The starting design is a 70-residue minibinder that sits against a surface made mostly of loops on its target, an acetamidase/formamidase family protein. All structures and binding outcomes here are computed predictions, plausible but never measured.

Target sequence: MPTPDHHLSHEDALHHDWDPTRDPALTVSPGEVVRFDCLDASGGRLSPGTGVEELRNAEFLGHPLTGPVAVEGAEPGDGLVVELLSVETGDWGVTYTYPGDDGGSGLLPDTAPDGVVHHWDLTGDTAEFRGCEIPLAPFPGNLGLAPADGPSSTVPPRNVGGNLDVRHLVAGSRLHLPVAVAGGRFSIGDGHGAQGDGEVCITAIECPTTVDVRFEVVDDAPEVPWFETPGGGQDWREGPALCTTGIGPDLHAGAEQALSGMLDRLEERGFDRPDAYVLCSVACDLQVSQVVNAPNWTVTARLPERVLP

Starting binder sequence: MKEYYVMVWDPSKIQILYTKDRIPEEDLEKVIEEAREKFPDDVTIYVYRMGFFQFKLELEIDPEGRVKRF

Structure prediction before any mutation:
């Protein structure tokens, strides 16, 4: 890997909220490359060897974010282009769902009532689970700029980015963000080794990451994040697939119905329902199939057969 | 300790205009009033009680000022 102009580690520049008053850990010129070392979403507390007991005892402080980085010349009303030059995972990942009802149990909270913790070996090109092979396609789940007001939770995504969980933001992507605070104040974390669209159990393959980023300041601020992606690493999603649908006047309820049907189909294939939930969160895509046939919309859950044993 | 998230939504532009979170319960009414003054156009104000991972919708204030509670 080429040597970056700067290297910012979570050991020196870590925070768990968005705060426009937090001093930048680093100030750079546009065009300089910054390497970010990022913790996994649990901050290392669910590293290999841990289980549901450690999950129950872990306090969620917010997503650990490495930053903030100020970019010279970025002013409120500008756009900041964030180019992801490379995204590398650490050697382990974790997928988990909290027990209980406080929102940490995913789209179908009753699926894993005791919680789930599954660790992944990420030293190869695929991650294995219950005879399944999940190709890796790393991306940062949480990246963005400081909002104008704070301190703010890392949980809801915002017009300045944040917890987007967009699996398409792979290496080579160019993310356009509106600048709300002088310097932009960019932070990044929440690395994902693989994720299905919907992230249905509440987590992806959560992993430590190293991400090289380059910045460009532009005059044209977007109203919401948008991006260009080269794609790549997603060919495994093409071809034969198991699909289920949700149909109704509410897209969120449609997603629940589609996922419930997929879990039923996976149980018929011999998966325990909590295991199926983990599999869906990392490899099953929720898709808005149509929103033009009032009163009912269609959501599809799609799981490539290639990942199944 | 109860904390809140407020979002101002413009239904005609299909756009979030403003958000504020970590609002203590004692400040919530003031934040809502300030938002209504700053955004005098026809907007919808959503008020959520913050949680660990998902926020719970508690109030919707329509453009006419009518409050729906959840």
């Amino acid at each position: 890997m080429p040597t970056p102009d700067h290297h910012l580690s979570h050991e020196d520049a870590l925070h768990h909220d968005w705060d426009p008053t937090r001093d930048p850990a680093l100030t750079v010129s546009p065009g300089e490359v910054v390497r970010f070392d990022c913790l996994d979403a649990s901050g290392g507390r669910l590293s290999p060897g841990t289980g549901v007991e450690e999950l129950r005892n872990a306090e969620f402080l917010g997503h650990p974010l490495t930053g903030p980085v100020a970019v010279e010349g970025a002013e409120p009303g500008d756009g900041l282009v964030v180019e992801l030059l490379s995204v590398e995972t650490g050697d382990w990942g974790v997928t988990y769902t909290y027990p209980g009802d406080d929102g940490g149990s995913g789209l179908l909270p009753d699926t894993a009532p005791d919680g789930v913790v599954h660790h992944w070996d990420l030293t190869g090109d695929t991650a294995e689970f219950r005879g399944c092979e999940i190709p890796l396609a790393p991306f940062p789940g949480n990246l963005g700029l400081a909002p104008a007001d704070g301190p703010s939770s890392t949980v809801p995504p915002r017009n300045v980015g944040g917890n987007l969980d967009v699996r398409h933001l792979v290496a080579g992507s160019r993310l356009h963000l509106p600048v709300a605070v002088a310097g932009g104040r960019f932070s990044i974390g929440d690395g994902h080794g693989a994720q299905g669209d919907g992230e249905v159990c509440i987590t992806a393959i959560e992993c430590p990451t190293t991400v090289d980023v380059r910045f460009e300041v532009v005059d044209d601020a977007p109203e919401v994040p948008w991006f260009e992606t080269p794609g790549g690493g997603q060919d495994w999603r093409e071809g034969p697939a198991l699909c289920t649908t949700g149909i109704g006047p509410d897209l969120h309820a449609g997603a629940e119905q589609a996922l419930s049907g997929m879990l039923d189909r996976l149980e018929e294939r011999g998966f325990d329902r909590p295991d199926a939930y983990v599999l869906c969160s990392v490899a099953c895509d929720l898709q808005v199939s149509q929103v033009v046939n009032a009163p009912n919309w269609t959501v599809t859950a799609r799981l490539p057969e290639r990942v199944l044993p | 300790m109860k904390e809140y998230y407020v979002m101002v939504w413009d239904p005609s532009k299909i756009q979030i205009l403003y958000t504020k979170d970590r609002i203590p319960e004692e400040d919530l009414e003031k934040v809502i009033e300030e938002a209504r003054e700053k955004f005098p156009d026809d907007v919808t104000i959503y008020v959520y009680r913050m949680g660990f991972f998902q926020f719970k919708l508690e109030l919707e204030i329509d453009p006419e000022g009518r409050v729906k509670r959840f």

On the binder's second strand, Gln15 hydrogen-bonds to target Glu223, and Ile16 makes a backbone hydrogen bond to target Asn159. In the following loop, Asp21 rests against target Ser152 and Ser153, hydrogen-bonds to the Ser153 backbone and forms a salt bridge with target Arg158. Its neighbour Arg22 pairs with target Asp17.

Aromatic side chains supply further contacts. Binder Phe53 nestles among target Phe60, Tyr98 and Ile202, while binder Tyr5, on the first strand, and Phe55, in a loop, lean on target Pro156. Each step changes the current lead, meaning the best design so far, beginning with this one.

## Step 1: D21L

What is the expected binding outcome of D21L?

Result: Probably greatly diminished binding, so the swap is dropped. The variant cannot be placed reliably on the target. Leucine resembles aspartate in size but has no charge, which suggests that the salt bridge to target Arg158 matters.

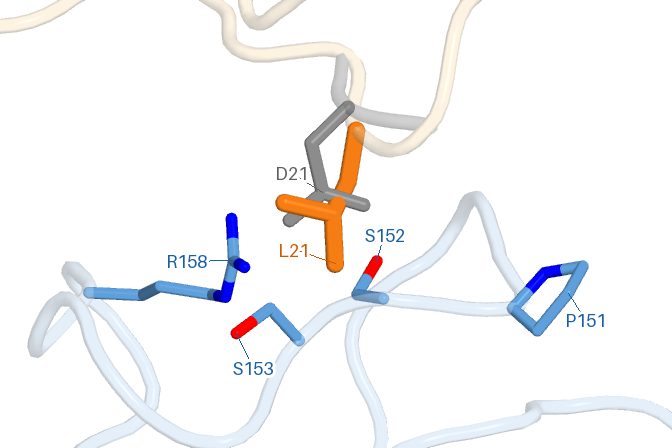
D21L laid onto the earlier design's pose, with the old side chain gray, the new one orange, and target Pro151, Ser152, Ser153 and Arg158 blue. Dashes in these pictures mark polar contacts in a single prediction; a bond that most other predictions lack is treated as absent in the text.

## Step 2: R22L and F53H

Is R22L with F53H likely to strengthen binding?

Result: No, the pair is probably neutral, and the current lead stays. Binder Leu22 trades the salt bridge with target Asp17 for contact with Pro151. Binder His53 keeps target Tyr98 and Ile202, loses Phe60, and adds contact with Ser105 and a hydrogen bond to the Gly104 backbone. Each swap may be harmless, or their effects may cancel.

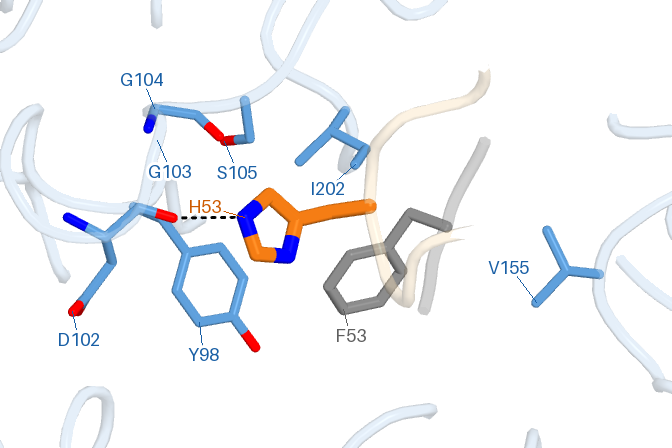
F53H among target Tyr98, Gly104, Ser105 and Ile202.

## Step 3: Q15I

Would you expect Q15I to help this binder engage the target?

Result: No, it is predicted to hinder engagement severely and is set aside. No dependable binding arrangement emerges. Isoleucine cannot make glutamine's hydrogen bond to target Glu223, and it branches close to the backbone, so either polarity or shape could be responsible.

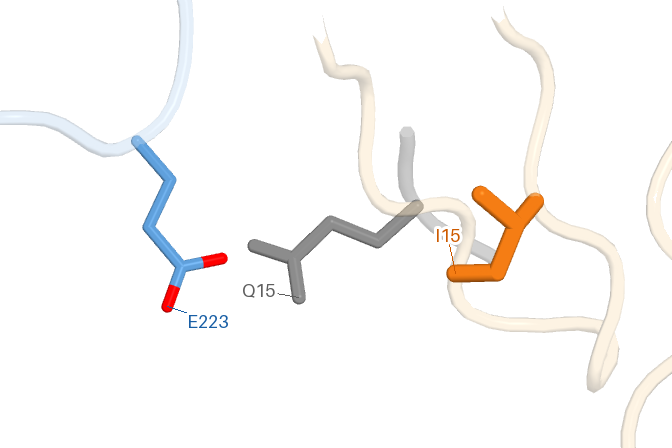
Q15I laid onto the earlier design's pose, beside target Glu223.

## Step 4: Q15V and R22D

Would the variant with Q15V and R22D be a stronger or a weaker candidate for binding?

Result: Much weaker, the prediction suggests, and neither swap is kept. Its position on the target is uncertain. Valine cannot hydrogen-bond to target Glu223 as glutamine does, and binder Asp22 would put a negative charge near its former partner, target Asp17. Either change could be costly.

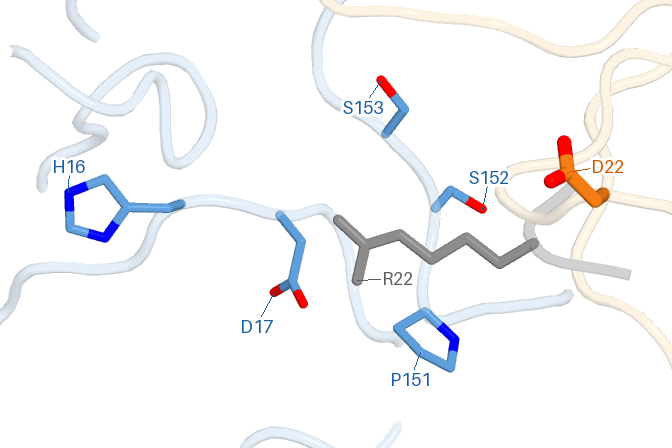
R22D laid onto the earlier design's pose, near target His16, Asp17 and Pro151.

## Step 5: Y5Q and D21W

Does the variant with Y5Q and D21W retain, exceed or fall short of the current lead's binding?

Result: It is predicted to fall far short and is discarded. No trustworthy complex is found. Glutamine removes the ring that lies on target Pro156, while tryptophan puts uncharged bulk opposite target Arg158. Step 1 suggests that losing binder Asp21 could be enough.

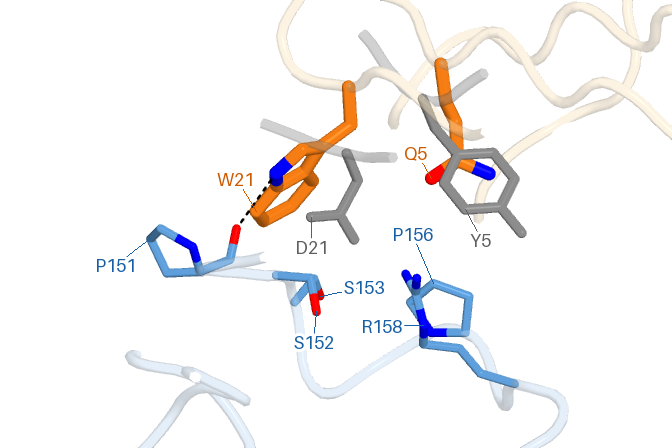
D21W and Y5Q with target Ser152, Ser153, Pro156 and Arg158.

## Step 6: D21T and F55V

Does the variant with D21T and F55V lose affinity for the target?

Result: Yes, predicted affinity drops sharply, so the current lead stands. The binder finds no convincing placement. Threonine is polar but cannot form a salt bridge with target Arg158, and valine offers target Pro156 less surface than phenylalanine. Their effects cannot be separated here.

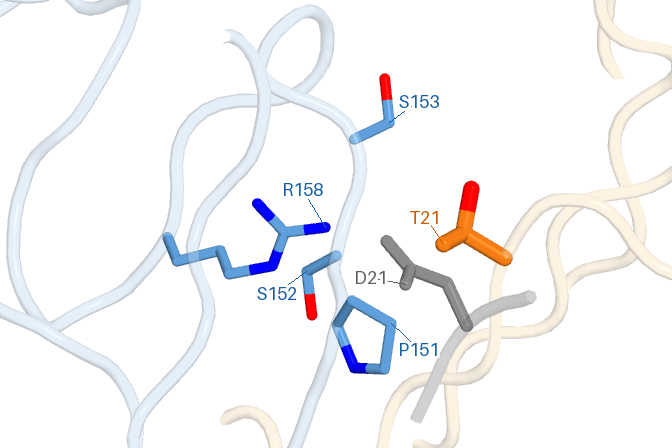
D21T beside target Pro151, Ser152, Ser153 and Arg158.

## Step 7: I16N and F53M

What is the expected binding outcome of I16N with F53M?

Result: Probably improved binding, and this variant becomes the current lead. Binder Asn16 preserves the backbone hydrogen bond to target Asn159. Binder Met53 keeps target Phe60, Tyr98 and Ile202 and adds Gly104, while binder Gln54 gains contact with Ile202. Flexible methionine may fit these loops better than a rigid ring, though neither swap can be credited alone.

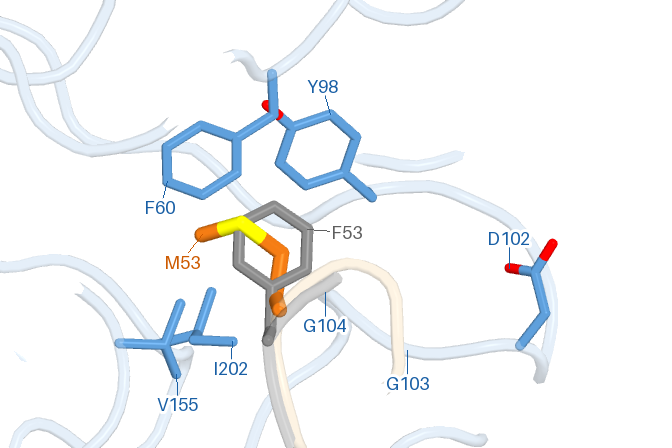
F53M among target Phe60, Tyr98, Gly104 and Ile202.

## Step 8: M53R and Q54R

Is M53R with Q54R likely to strengthen binding?

Result: No, the pair is predicted to weaken it and is not kept. Binder Arg53 holds target Phe60 and Ile202 but exchanges Tyr98 and Gly104 for Gly103. Binder Arg54 gives up target Ile202 and a hydrogen bond to the Gly106 backbone, instead touching Gly103 and bonding to the Asp101 backbone. Binder Tyr5, Asp21 and Phe55 also lose some contact. Two long, charged side chains may sit poorly on this partly hydrophobic patch.

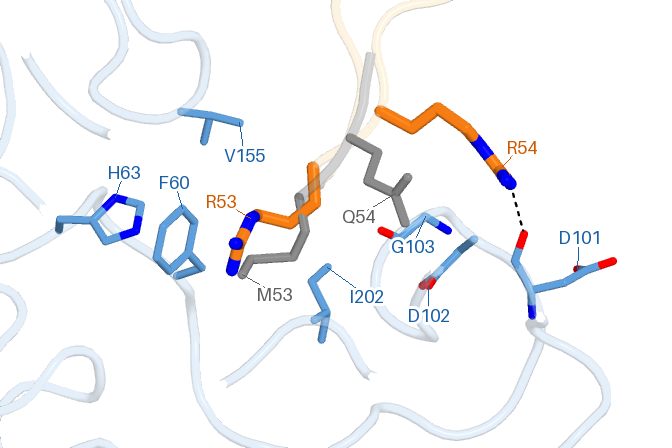
M53R and Q54R with target Phe60, Asp101, Gly103 and Ile202.

## Step 9: D21N and F52Y

Would you expect D21N with F52Y to help the binder engage the target?

Result: No, modelled engagement is far poorer, and both swaps are dropped. The variant has no reliable bound position. Asparagine removes the charge facing target Arg158, and tyrosine adds a hydroxyl to a binder loop residue that touches target Phe60 and Tyr98. Either could contribute.

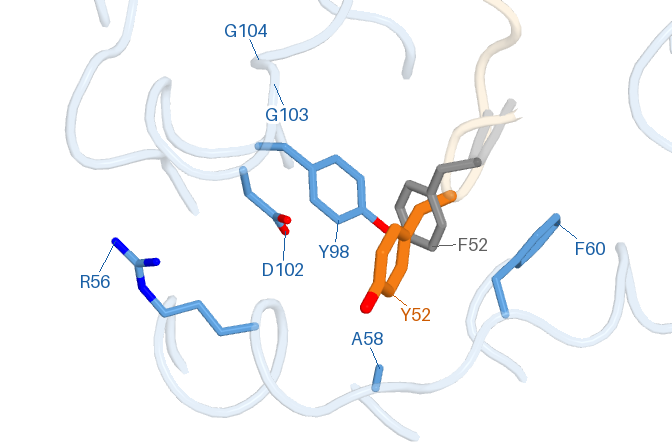
F52Y near target Arg56, Phe60, Tyr98 and Gly103.

## Step 10: D21N

Would D21N alone make a stronger or a weaker candidate?

Result: A weaker one by prediction, so the current lead stays. Binder Asn21 still touches target Ser152 but loses Ser153 and Arg158. Hydrogen bonds from binder Gln15, Asn16 and Thr19 to target Glu223, Asn159 and Arg158, respectively, also disappear, and new contacts at binder positions 52 to 54 do not compensate. The aspartate may help hold the adjoining strand in place. The loss is milder than in step 9, implying that F52Y adds harm there.

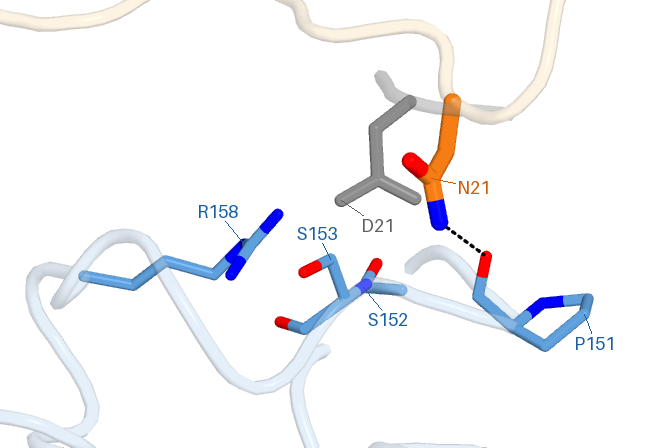
D21N beside target Pro151, Ser152, Ser153 and Arg158.

## Step 11: F55I

Does F55I retain, exceed or fall short of the current lead's binding?

Result: Its computed binding falls far short, and the swap is rejected. Binder Phe55 covers target Val155 and Pro156, whereas the variant cannot be positioned with confidence. Isoleucine is also hydrophobic, so the ring's reach or flat face is probably what counts.

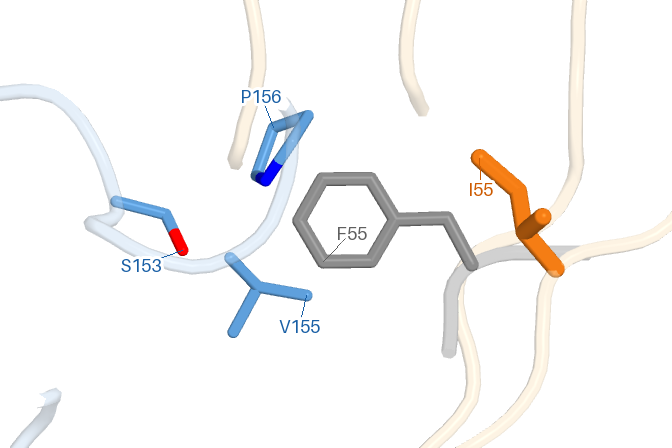
F55I with target Ser153, Val155 and Pro156.

## Step 12: R22F

Does the R22F variant lose affinity for the target?

Result: No, it gains predicted affinity and becomes the current lead. In place of the salt bridge to target Asp17, binder Phe22 lies along target Pro151, Ser152 and Ser153. Binder Asp21 loses some contact with Ser153, and binder Gln54 loses its bond to the target Gly106 backbone. Aromatic rings often stack well on proline, which may be worth more here than the charge pair.

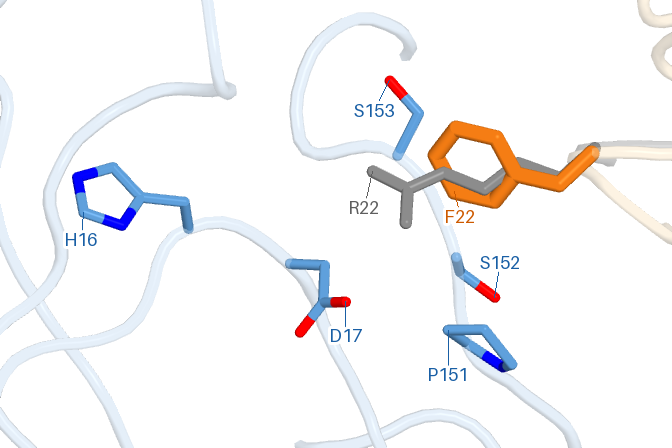
R22F near target Asp17, Pro151, Ser152 and Ser153.

## Step 13: D21N beside Phe22

What is the expected binding outcome of D21N now that the binder carries Phe22?

Result: Probably diminished binding, so Asp21 stays. Asparagine keeps the contact with target Ser152 and the bond to the Ser153 backbone, but not the salt bridge to Arg158. Binder Asn16 and Thr19 again lose their hydrogen bonds, although binder Gln54 gains bonds to the target backbone from Gly104 to Gly106. With shape nearly unchanged, charge looks like the missing ingredient.

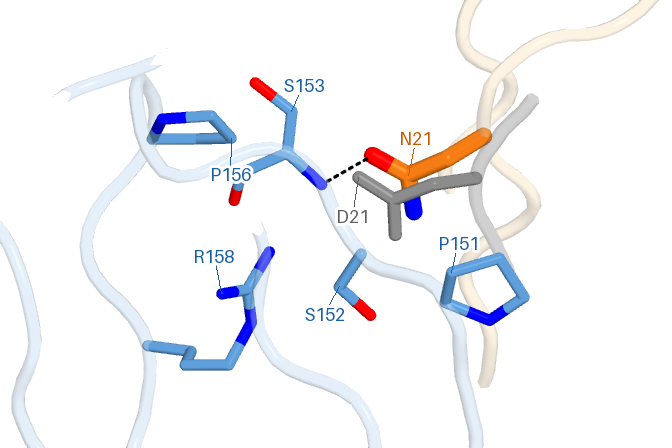
D21N with target Ser152, Ser153, Pro156 and Arg158.

## Step 14: D21N and F22L

Is D21N with F22L likely to strengthen binding?

Result: No, the pair is predicted to weaken it greatly and is left behind. No credible complex emerges. The drop exceeds that of D21N alone, suggesting that leucine cannot replace the ring along target Pro151 to Ser153, at least without the neighbouring salt bridge.

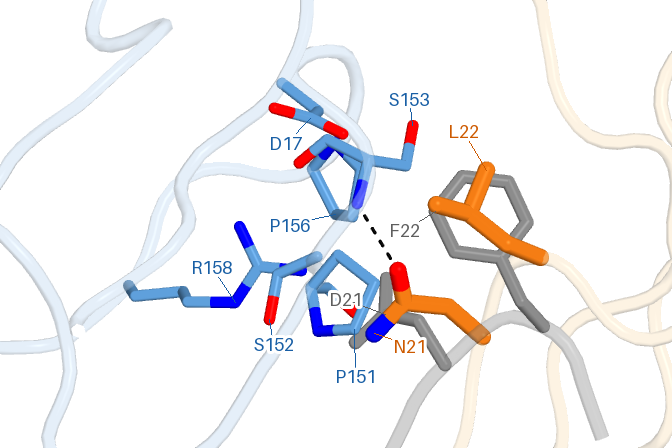
D21N and F22L near target Pro151, Ser152, Ser153 and Arg158.

## Step 15: Q15L

Would you expect Q15L to help the binder engage the target?

Result: No, it is expected to hinder engagement, and the current lead stands. Binder Gln15 now only grazes target Glu223, and leucine settles against target Asn159 instead. Binder Asn16 and Thr19 lose their hydrogen bonds, and binder Phe52 leaves target Phe60. New contacts from binder Met53 and Gln54 to target His63 and Gly106 apparently cannot offset a poorer fit along the strand.

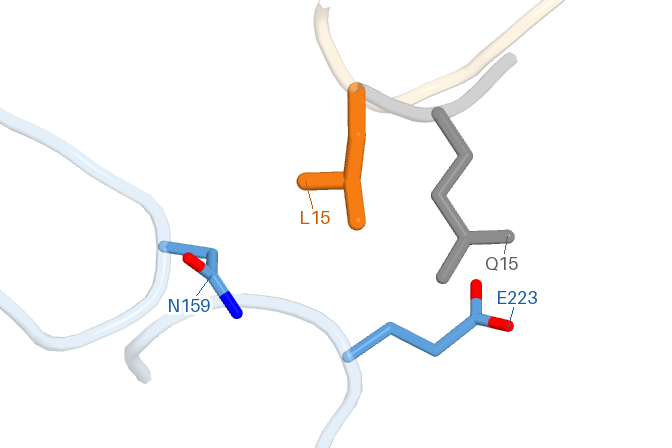
Q15L with target Asn159 and Glu223.

## Step 16: Q15L and Y48S

Would Q15L with Y48S make a stronger or a weaker candidate?

Result: A stronger one, the prediction suggests, and both swaps are kept. Binder Leu15 now rests on target Glu223, and the hydrogen bonds of binder Asn16 and Thr19 survive. Binder Met53 gains target Tyr96, and binder Gln54 bonds to the target backbone at Ser105 and Gly106, while binder Phe52 loses target Tyr98. Comparison with step 15 shows that Y48S makes the difference when Leu15 is present. Yet position 48, on the binder's third strand, has no lasting target contact before or after, so its contacts do not explain why.

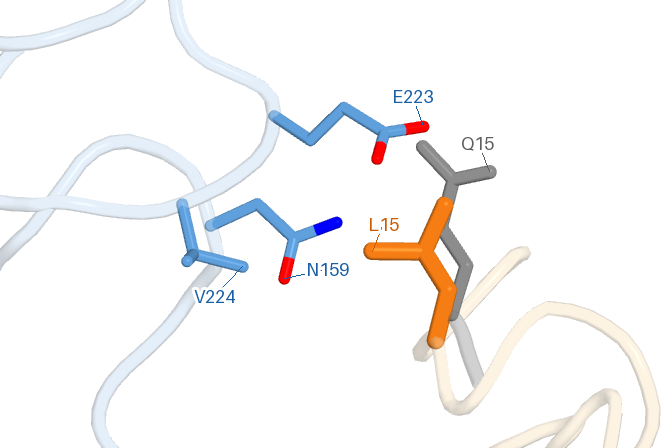
Q15L with target Asn159, Glu223 and Val224.

## The best design

The step 16 variant is the best overall, carrying Q15L, I16N, R22F, Y48S and F53M. It is predicted to bind far better than the starting design, with a confidently modelled interface.

Final binder sequence: MKEYYVMVWDPSKILNLYTKDFIPEEDLEKVIEEAREKFPDDVTIYVSRMGFMQFKLELEIDPEGRVKRF

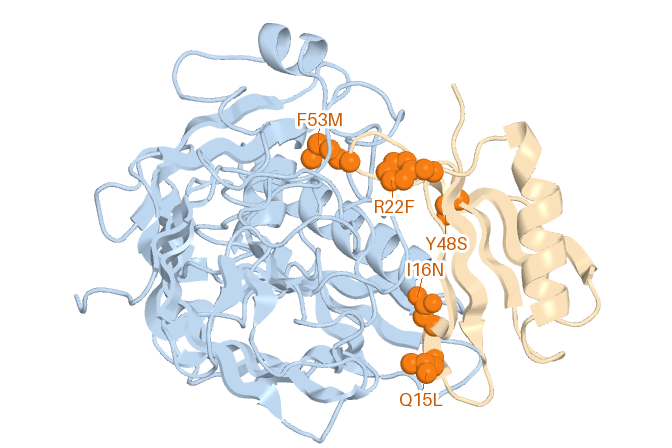
The whole final complex, with the target pale blue, the binder pale orange and the side chains that differ from the start as orange spheres.

## What this target wants

The predictions favor aspartate at binder position 21, paired with target Arg158. Every variant that replaces it fares worse, even with asparagine. They also favor aromatic rings on the target's prolines: binder Phe22 on Pro151, and binder Phe55 on Val155 and Pro156. Binder Tyr5 shares Pro156, though it is never changed alone.

Around target Phe60, Tyr96 and Ile202, the favored binder loop offers hydrophobic Phe52 and Met53, followed by Gln54 to hydrogen-bond with the target backbone. Along the binder's second strand, the best design keeps the Asn16 backbone bond to target Asn159 and the Thr19 bond to target Arg158. Leucine at binder position 15 is favored only together with Ser48.

On the binder, the predictions argue against removing the charge at 21, replacing the ring at 55 with a smaller branched side chain, and pairing arginines at 53 and 54. Isoleucine at 15 is also disfavored, while valine at 15 and tyrosine at 52 are suspect but are tested only alongside other swaps.